Interviewer: The target is a type II bacterial toxin-antitoxin system ParE-like toxin domain-containing protein.

Target sequence: MKMLFKPPFRKFVKKQSRSFQLAIEDEVEKILNNTDIGETKKGDLSEFKVHKCNFKGQQFLIAYHLEKHCIILYMIGSHENFYLKLKRHLKEAE

Starting nanobody, numbered sequentially along the chain: QVQLVESGGALVQPGGSLRLSCAASGRTISDYAMRWYRQAPGKEREWVAYIRSSGSITLYEDSVKGRFTISRDDARNTVYLQMNSLKPEDTAVYYCAALLSLILSDEEYWGQGTQVTVSS

A model of the two together, with the target as the first chain:
Amino acid sequence: MKMLFKPPFRKFVKKQSRSFQLAIEDEVEKILNNTDIGETKKGDLSEFKVHKCNFKGQQFLIAYHLEKHCIILYMIGSHENFYLKLKRHLKEAE
Amino acid sequence: QVQLVESGGALVQPGGSLRLSCAASGRTISDYAMRWYRQAPGKEREWVAYIRSSGSITLYEDSVKGRFTISRDDARNTVYLQMNSLKPEDTAVYYCAALLSLILSDEEYWGQGTQVTVSS
Repeated sequence: MKMLFKPPFRKFVKKQSRSFQLAIEDEVEKILNNTDIGETKKGDLSEFKVHKCNFKGQQFLIAYHLEKHCIILYMIGSHENFYLKLKRHLKEAE
Repeated sequence: QVQLVESGGALVQPGGSLRLSCAASGRTISDYAMRWYRQAPGKEREWVAYIRSSGSITLYEDSVKGRFTISRDDARNTVYLQMNSLKPEDTAVYYCAALLSLILSDEEYWGQGTQVTVSS
């Protein structure tokens, strides 16, 4: 199973403190261990799972998509407008 | 550059125990998250265990959870995998890996592997 990280995901992580980067990597490893850990979404986002995480009392979300041989990490961010930003990202990638 | 050498693989009976070692050289592994993978004949390499660079977080593949324990000794530049209650399905070549960042870097280092065989 390969992992692919989309540019918005990488850009977000690059901007964070080292401690937050390590926490994000822990959560990505959890997804690799159990790809069903994320909540399946409905409607326009039905192909995505969203893993809800906490770091120092703040919630952050990881959106990913499963393909036959690959886990694609699309986006990571705070809960505010996360799903609207994810929908916008998908339309621009198309 | 980091060089990794696994050792401790052996032939054991079901229910037995083994401790694998992954000795690192060339660079300290204190900043690296460390992982164990395994590959059985004819199968893809699969993740087994993970330990954060600080050592504060460990994660395990479901089939080994409760039986395997990953640990690190940064002073000796070594990572361990304690394997208890071994089963025939644990038979594989075991590899350790060091990644500086899973997300931000393609920099990864792998050992050559150590064979574990579980059979009566």

Designer: All structures and binding outcomes here are computed, not measured.

Interviewer: The first variant changes the binder's Ala33 to Gln, Ser54 to Gly and Ile57 to His. How does it fare?

Designer: It is a better predicted binder, and all three mutations carry forward. In CDR1, Gln33 hydrogen bonds to target Glu25, where alanine has no steady contact. In CDR2, His57 rests against target Asp26 as isoleucine does, and position 54 stays off the target. Binder Ser53 also gains a hydrogen bond to target Arg18, while binder Leu102 stops packing against Glu25. No single mutation can take the credit.

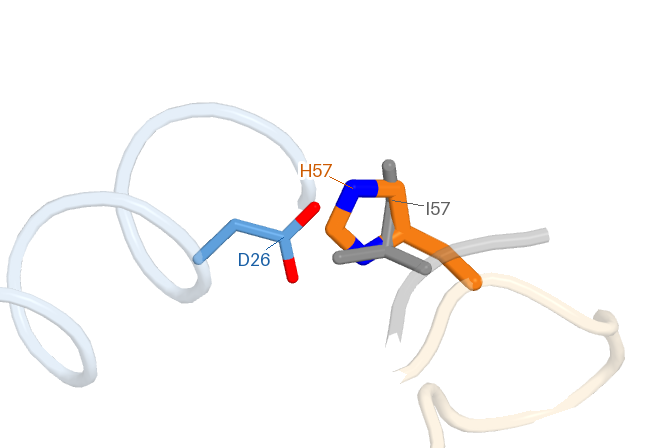
Ile57 to His beside target Asp26, with the old side chain gray, the new one orange and target residues blue. Throughout, dashed lines are the polar contacts of just the one model drawn; the discussion ignores those that don't recur across predictions.

Interviewer: What about Arg52 to Leu, His57 to Trp and Ser101 to Gln?

Designer: That is far inferior by the score, and is dropped. Before the change, Arg52 touches target Leu22 and forms a salt bridge with Asp26, His57 lies against that aspartate, and Ser101 in CDR3 hydrogen bonds to target Glu25. The variant cannot be placed reliably, so its contacts are unknown.

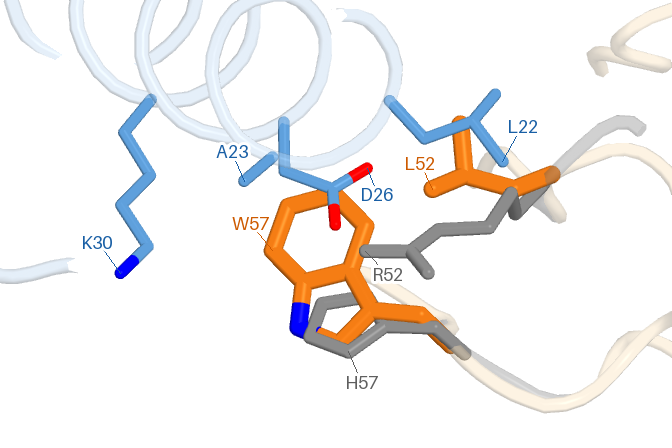
Arg52 to Leu and His57 to Trp, laid onto the earlier pose, with target Leu22, Ala23, Asp26 and Lys30.

Interviewer: And Tyr50 to Phe, Ser101 to Asn and Leu102 to Val?

Designer: The combination is computed to be unfavorable and is not kept. Phenylalanine lacks the hydroxyl that lets Tyr50 in CDR2 hydrogen bond to target Asp26. The other mutations alter CDR3 residues that bond to target Glu25, Leu102 through its backbone. With the binding geometry uncertain, any of them could be responsible.

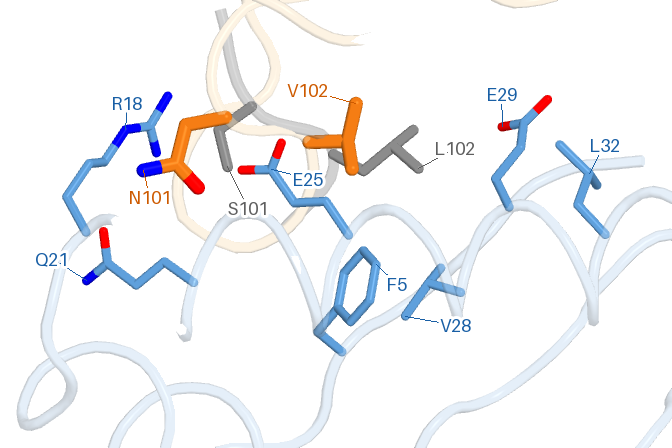
Leu102 to Val and Ser101 to Asn, with target residues including Gln21, Glu25 and Val28.

Interviewer: What does Tyr50 to Thr do alone?

Designer: It gives a poorer predicted binder, so tyrosine stays. Tyr50 both bonds to target Asp26 and lies against Glu29. Threonine has a hydroxyl too, but is probably too short for either job, though there is no dependable structure to confirm that.

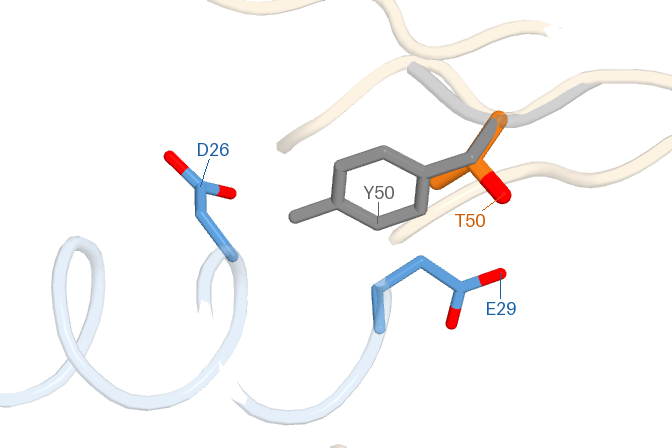
Tyr50 to Thr, laid onto the earlier pose, with target Asp26 and Glu29.

Interviewer: Next come Gln33 to Ala, His57 to Pro and Leu99 to Arg.

Designer: This variant is superior by the score and becomes the best design so far. Pro57 keeps the contact with target Asp26, and neither residue at CDR3 position 99 steadily touches the target. The hydrogen bonds from binder Gln33 to target Glu25 and from binder Ser53 to target Arg18 disappear, so the contacts do not explain the gain.

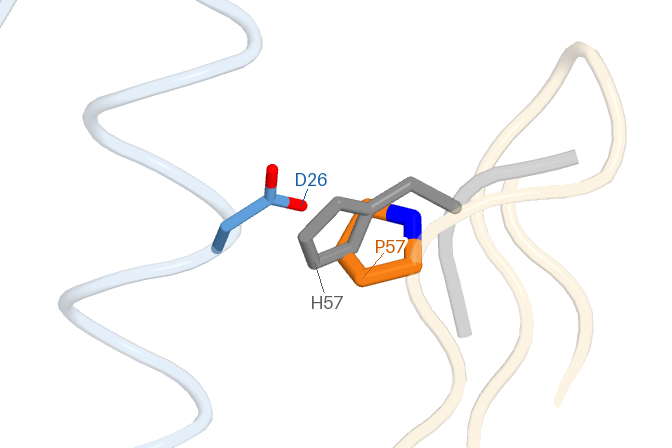
His57 to Pro beside target Asp26.

Interviewer: How about Arg35 to His, Leu59 to Ala and Leu102 to Lys?

Designer: Together they are predicted to be very damaging, and none is retained. Arg35 in CDR1 forms a salt bridge with target Glu29, Leu59 in CDR2 leans on target Glu29 and Lys30, and Leu102 meets target Met3 and Val28. The new arrangement is unresolved, but losing a charge pair, trimming a packing group and putting a charge among nonpolar residues could each hurt.

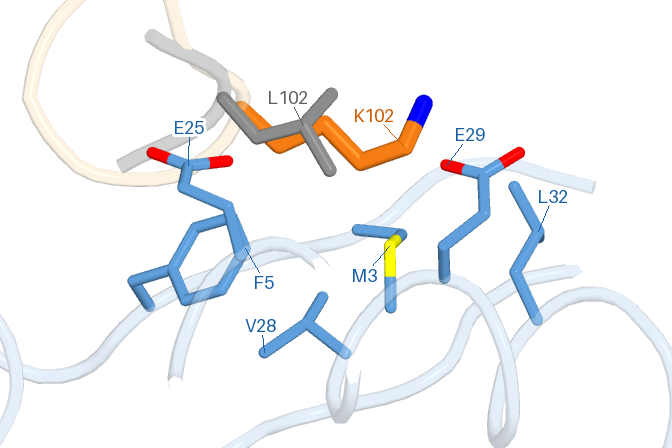
Leu102 to Lys, with target residues including Met3, Phe5 and Val28.

Interviewer: What happens with Ile103 to His?

Designer: It is expected to be a much weaker binder, so isoleucine remains. This CDR3 residue nestles among target Phe5, Phe9, Arg10, Val13 and Glu25, with backbone hydrogen bonds to Arg10 and Glu25. No clear placement emerges for the variant. My inference is that a polar ring suits this largely hydrophobic patch poorly.

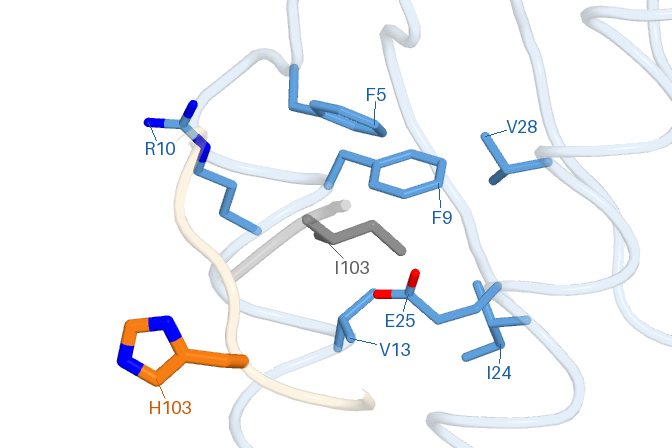
Ile103 to His, laid onto the earlier pose, with target residues including Phe5, Phe9 and Val13.

Interviewer: And Ala33 to Gln, this time by itself?

Designer: That is predicted to be advantageous, and it carries forward. Alanine has no lasting contact, whereas glutamine restores the hydrogen bond to target Glu25. Here the mutation is isolated, and the likely benefit is an amide long enough to reach the carboxylate.

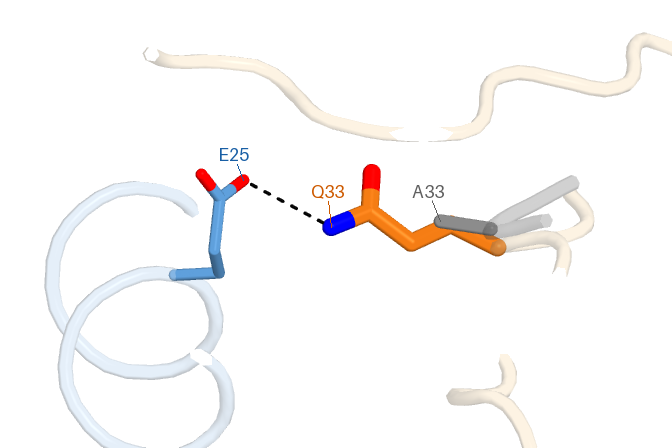
Ala33 to Gln beside target Glu25.

Interviewer: What of Arg52 to Ile, Leu102 to Met and Ile103 to Asn?

Designer: The result is a far poorer predicted binder and is set aside. It removes the charge that pairs with target Asp26, reshapes the side chain against target Met3, Val28 and Glu29, and makes binder position 103 polar. That last change echoes His103, but without a trustworthy pose the causes cannot be separated.

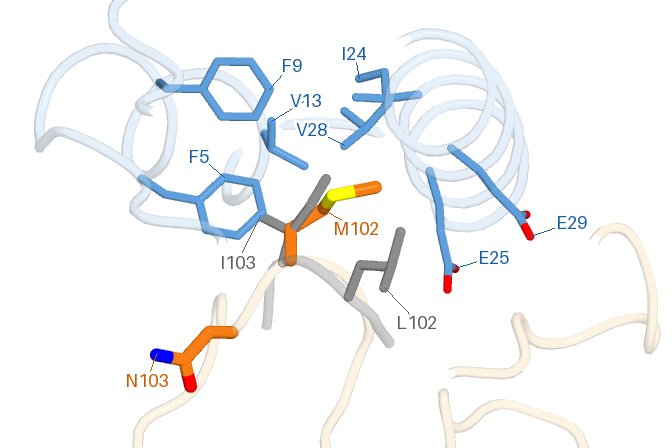
Leu102 to Met and Ile103 to Asn, with target residues including Phe5, Phe9, Val13 and Val28.

Interviewer: How does Ser101 to Arg come out?

Designer: It is computed to be strongly unfavorable, and serine stays. Ser101 hydrogen bonds to target Glu25, so a positive charge might look attractive, yet the variant has no well-defined position on the target. Arginine may be too bulky here, or be repelled by nearby target Arg18.

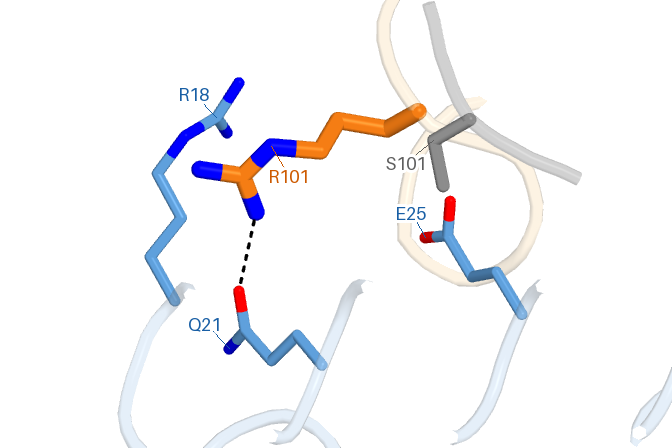
Ser101 to Arg with target Arg18, Gln21 and Glu25.

Interviewer: Then Tyr50 to Phe, Arg52 to Glu and Leu102 to Tyr?

Designer: By the score this is far inferior, so the best design so far stands. The hydroxyl that bonds to target Asp26 goes, a negative charge replaces that aspartate's salt-bridge partner, and a large ring replaces the leucine against target Met3 and Val28. Repulsion and crowding are plausible, although the modelled complex is too uncertain to show either.

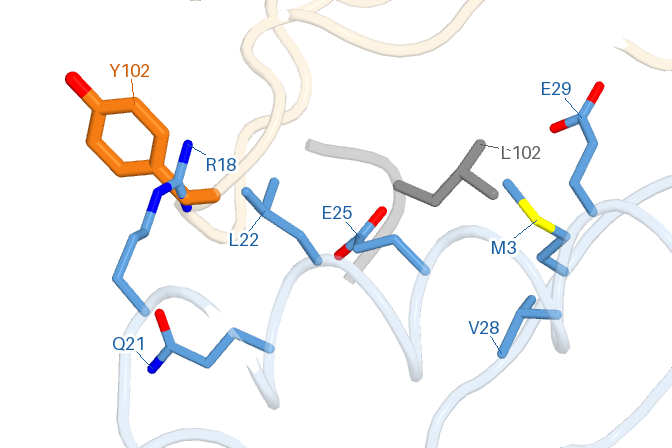
Leu102 to Tyr, laid onto the earlier pose, with target residues including Met3, Glu25, Val28 and Glu29.

Interviewer: What about Arg52 to Ala alone?

Designer: It is expected to be a stronger binder, and Ala52 is kept. Arginine's salt bridge to target Asp26 and its packing against Leu22 are lost, and alanine only grazes Asp26. Meanwhile, binder Ile103 gains contact with target Ile24. Perhaps the smaller residue lets the binder settle better. It also means that the lost salt bridge need not explain the earlier setbacks involving position 52.

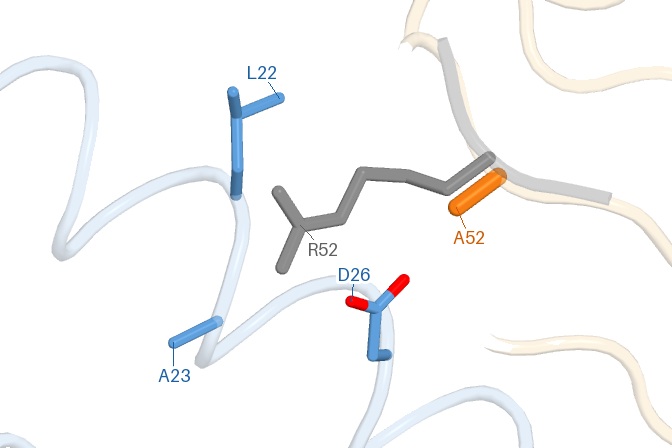
Arg52 to Ala with target Leu22, Ala23 and Asp26.

Interviewer: And Arg35 to Lys?

Designer: This mutation is predicted to be highly damaging and is discarded. Lysine still forms the salt bridge with target Glu29, but binder Leu102 loses contact with target Val28. Charge alone seems insufficient, and arginine's reach and flat guanidinium group may hold the binder in a better orientation.

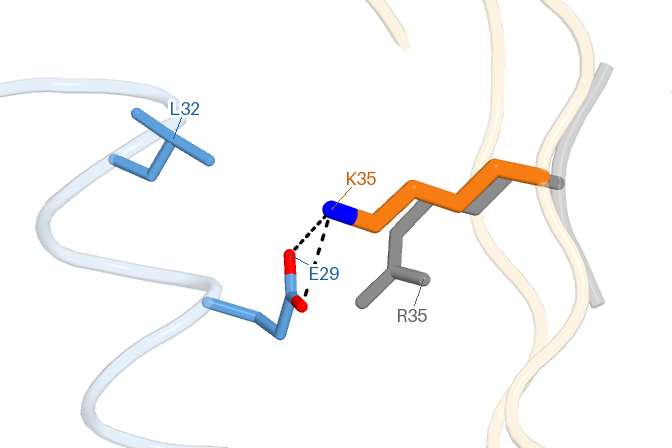
Arg35 to Lys with target Glu29 and Leu32.

Interviewer: What does Thr58 to Ala do?

Designer: It is predicted to be tolerated, with essentially no change, so the design keeps threonine. Neither residue at this CDR2 position makes steady contact with the target, which fits the outcome.

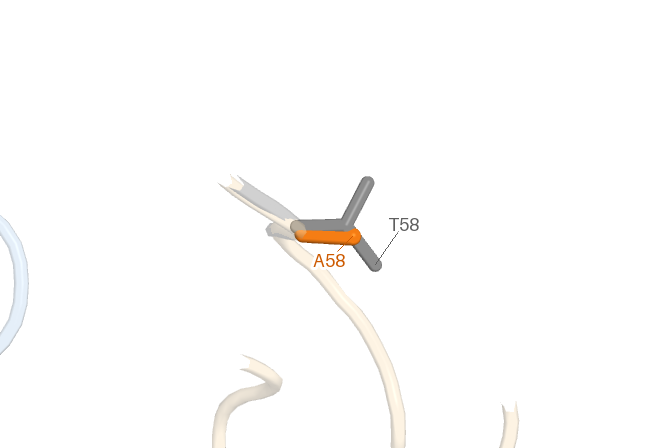
Thr58 to Ala, with no target residue close enough to be drawn.

Interviewer: How about Gln33 to Ala, Ala52 to Asn and Ser101 to Gly?

Designer: That makes a much poorer predicted binder, which is not adopted. Asn52 packs against target Asp26 and hydrogen bonds to it, but Ala33 and Gly101 lose their positions' bonds to target Glu25 and scarcely reach it. Binder Ile103 loses its backbone bond to Glu25 as well. Binder Leu102 trades packing against Glu29 for Glu25, and binder Leu59 leaves target Lys30. The eroded bonding around Glu25 probably outweighs the gains.

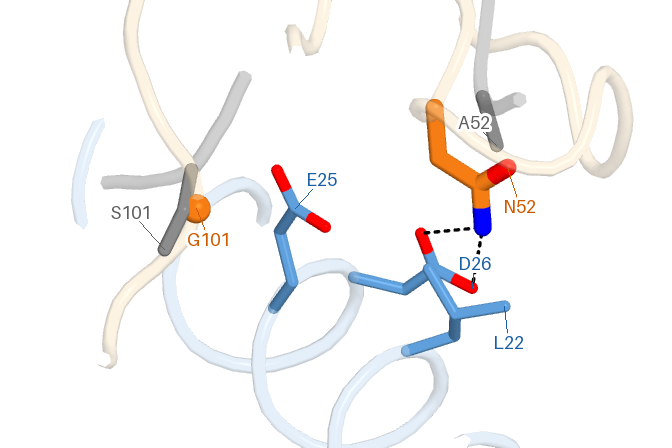
Ala52 to Asn and Ser101 to Gly with target Leu22, Glu25 and Asp26.

Interviewer: What is the outcome for Arg35 to Asn?

Designer: A far weaker binder is expected, so arginine remains. Asparagine is short and neutral, and cannot replace the salt bridge to target Glu29. The variant's placement is doubtful, but alongside the lysine result this suggests that both charge and shape matter.

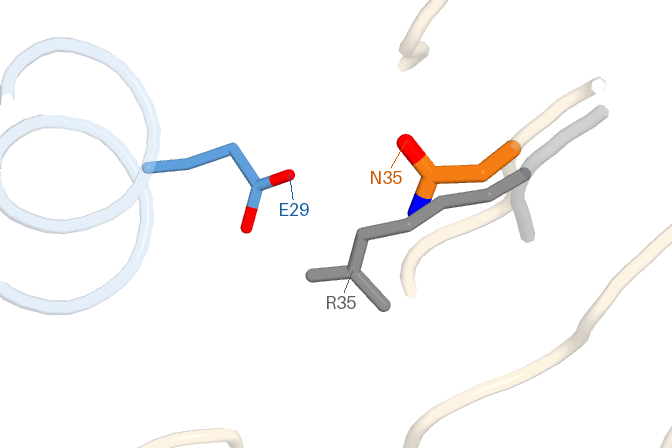
Arg35 to Asn beside target Glu29.

Interviewer: And Ala52 to Arg, Gly55 to Asp and Leu102 to Pro?

Designer: They are computed to be very unfavorable together and are left out. Arg52 reverses a helpful mutation, and Asp55 adds charge at a CDR2 position with no steady contact. Proline lacks a backbone NH, so it could disrupt Leu102's bond to target Glu25, as well as its packing against Met3, Val28 and Glu29. No reliable structure distinguishes these possibilities.

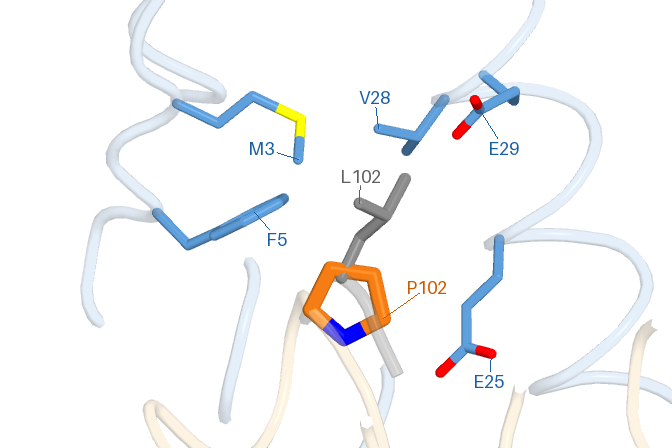
Leu102 to Pro with target Met3, Phe5, Glu25, Val28 and Glu29.

Interviewer: Which design is best overall?

Designer: The one carrying Ala33 to Gln, Arg52 to Ala, Ser54 to Gly, Ile57 to Pro and Leu99 to Arg. It is far superior to the start by the score, and its interface is confidently predicted.

Final sequence: QVQLVESGGALVQPGGSLRLSCAASGRTISDYQMRWYRQAPGKEREWVAYIASGGSPTLYEDSVKGRFTISRDDARNTVYLQMNSLKPEDTAVYYCAARLSLILSDEEYWGQGTQVTVSS

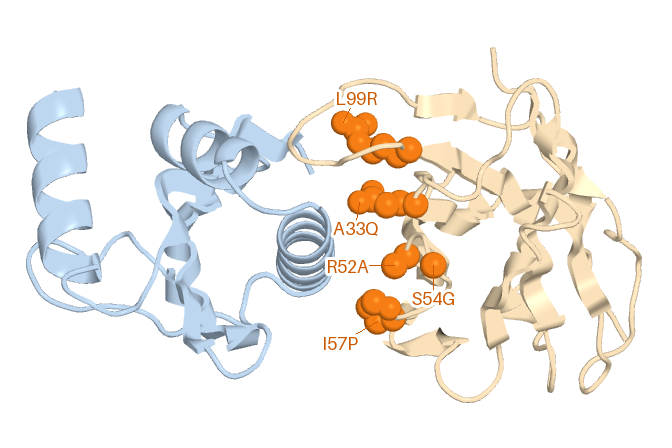
The final complex, with the target pale blue, the binder pale orange and side chains that differ from the start as orange spheres.

Interviewer: So what does this target want from a binder?

Designer: The predictions favor well-fitted polar partners for the acidic residues on its helix: binder Gln33, Ser101 and the backbone of residues 102 and 103 for target Glu25, binder Tyr50 for Asp26, and binder Arg35 for Glu29. They also favor aliphatic side chains in CDR3, where Leu102, Ile103 and Leu104 cover target Met3 and Phe5 on a strand and Phe9, Val13, Ile24 and Val28 in helices. Binder Pro57 and Leu59 add packing, as does framework Trp47 against target Asn33.

At binder position 52, small alanine is preferred to arginine despite the lost salt bridge. The predictions argue against a polar residue at 103, bulky arginine at 101, shortening Tyr50, stripping the hydrogen bonds around target Glu25, and replacing binder Arg35, even with lysine.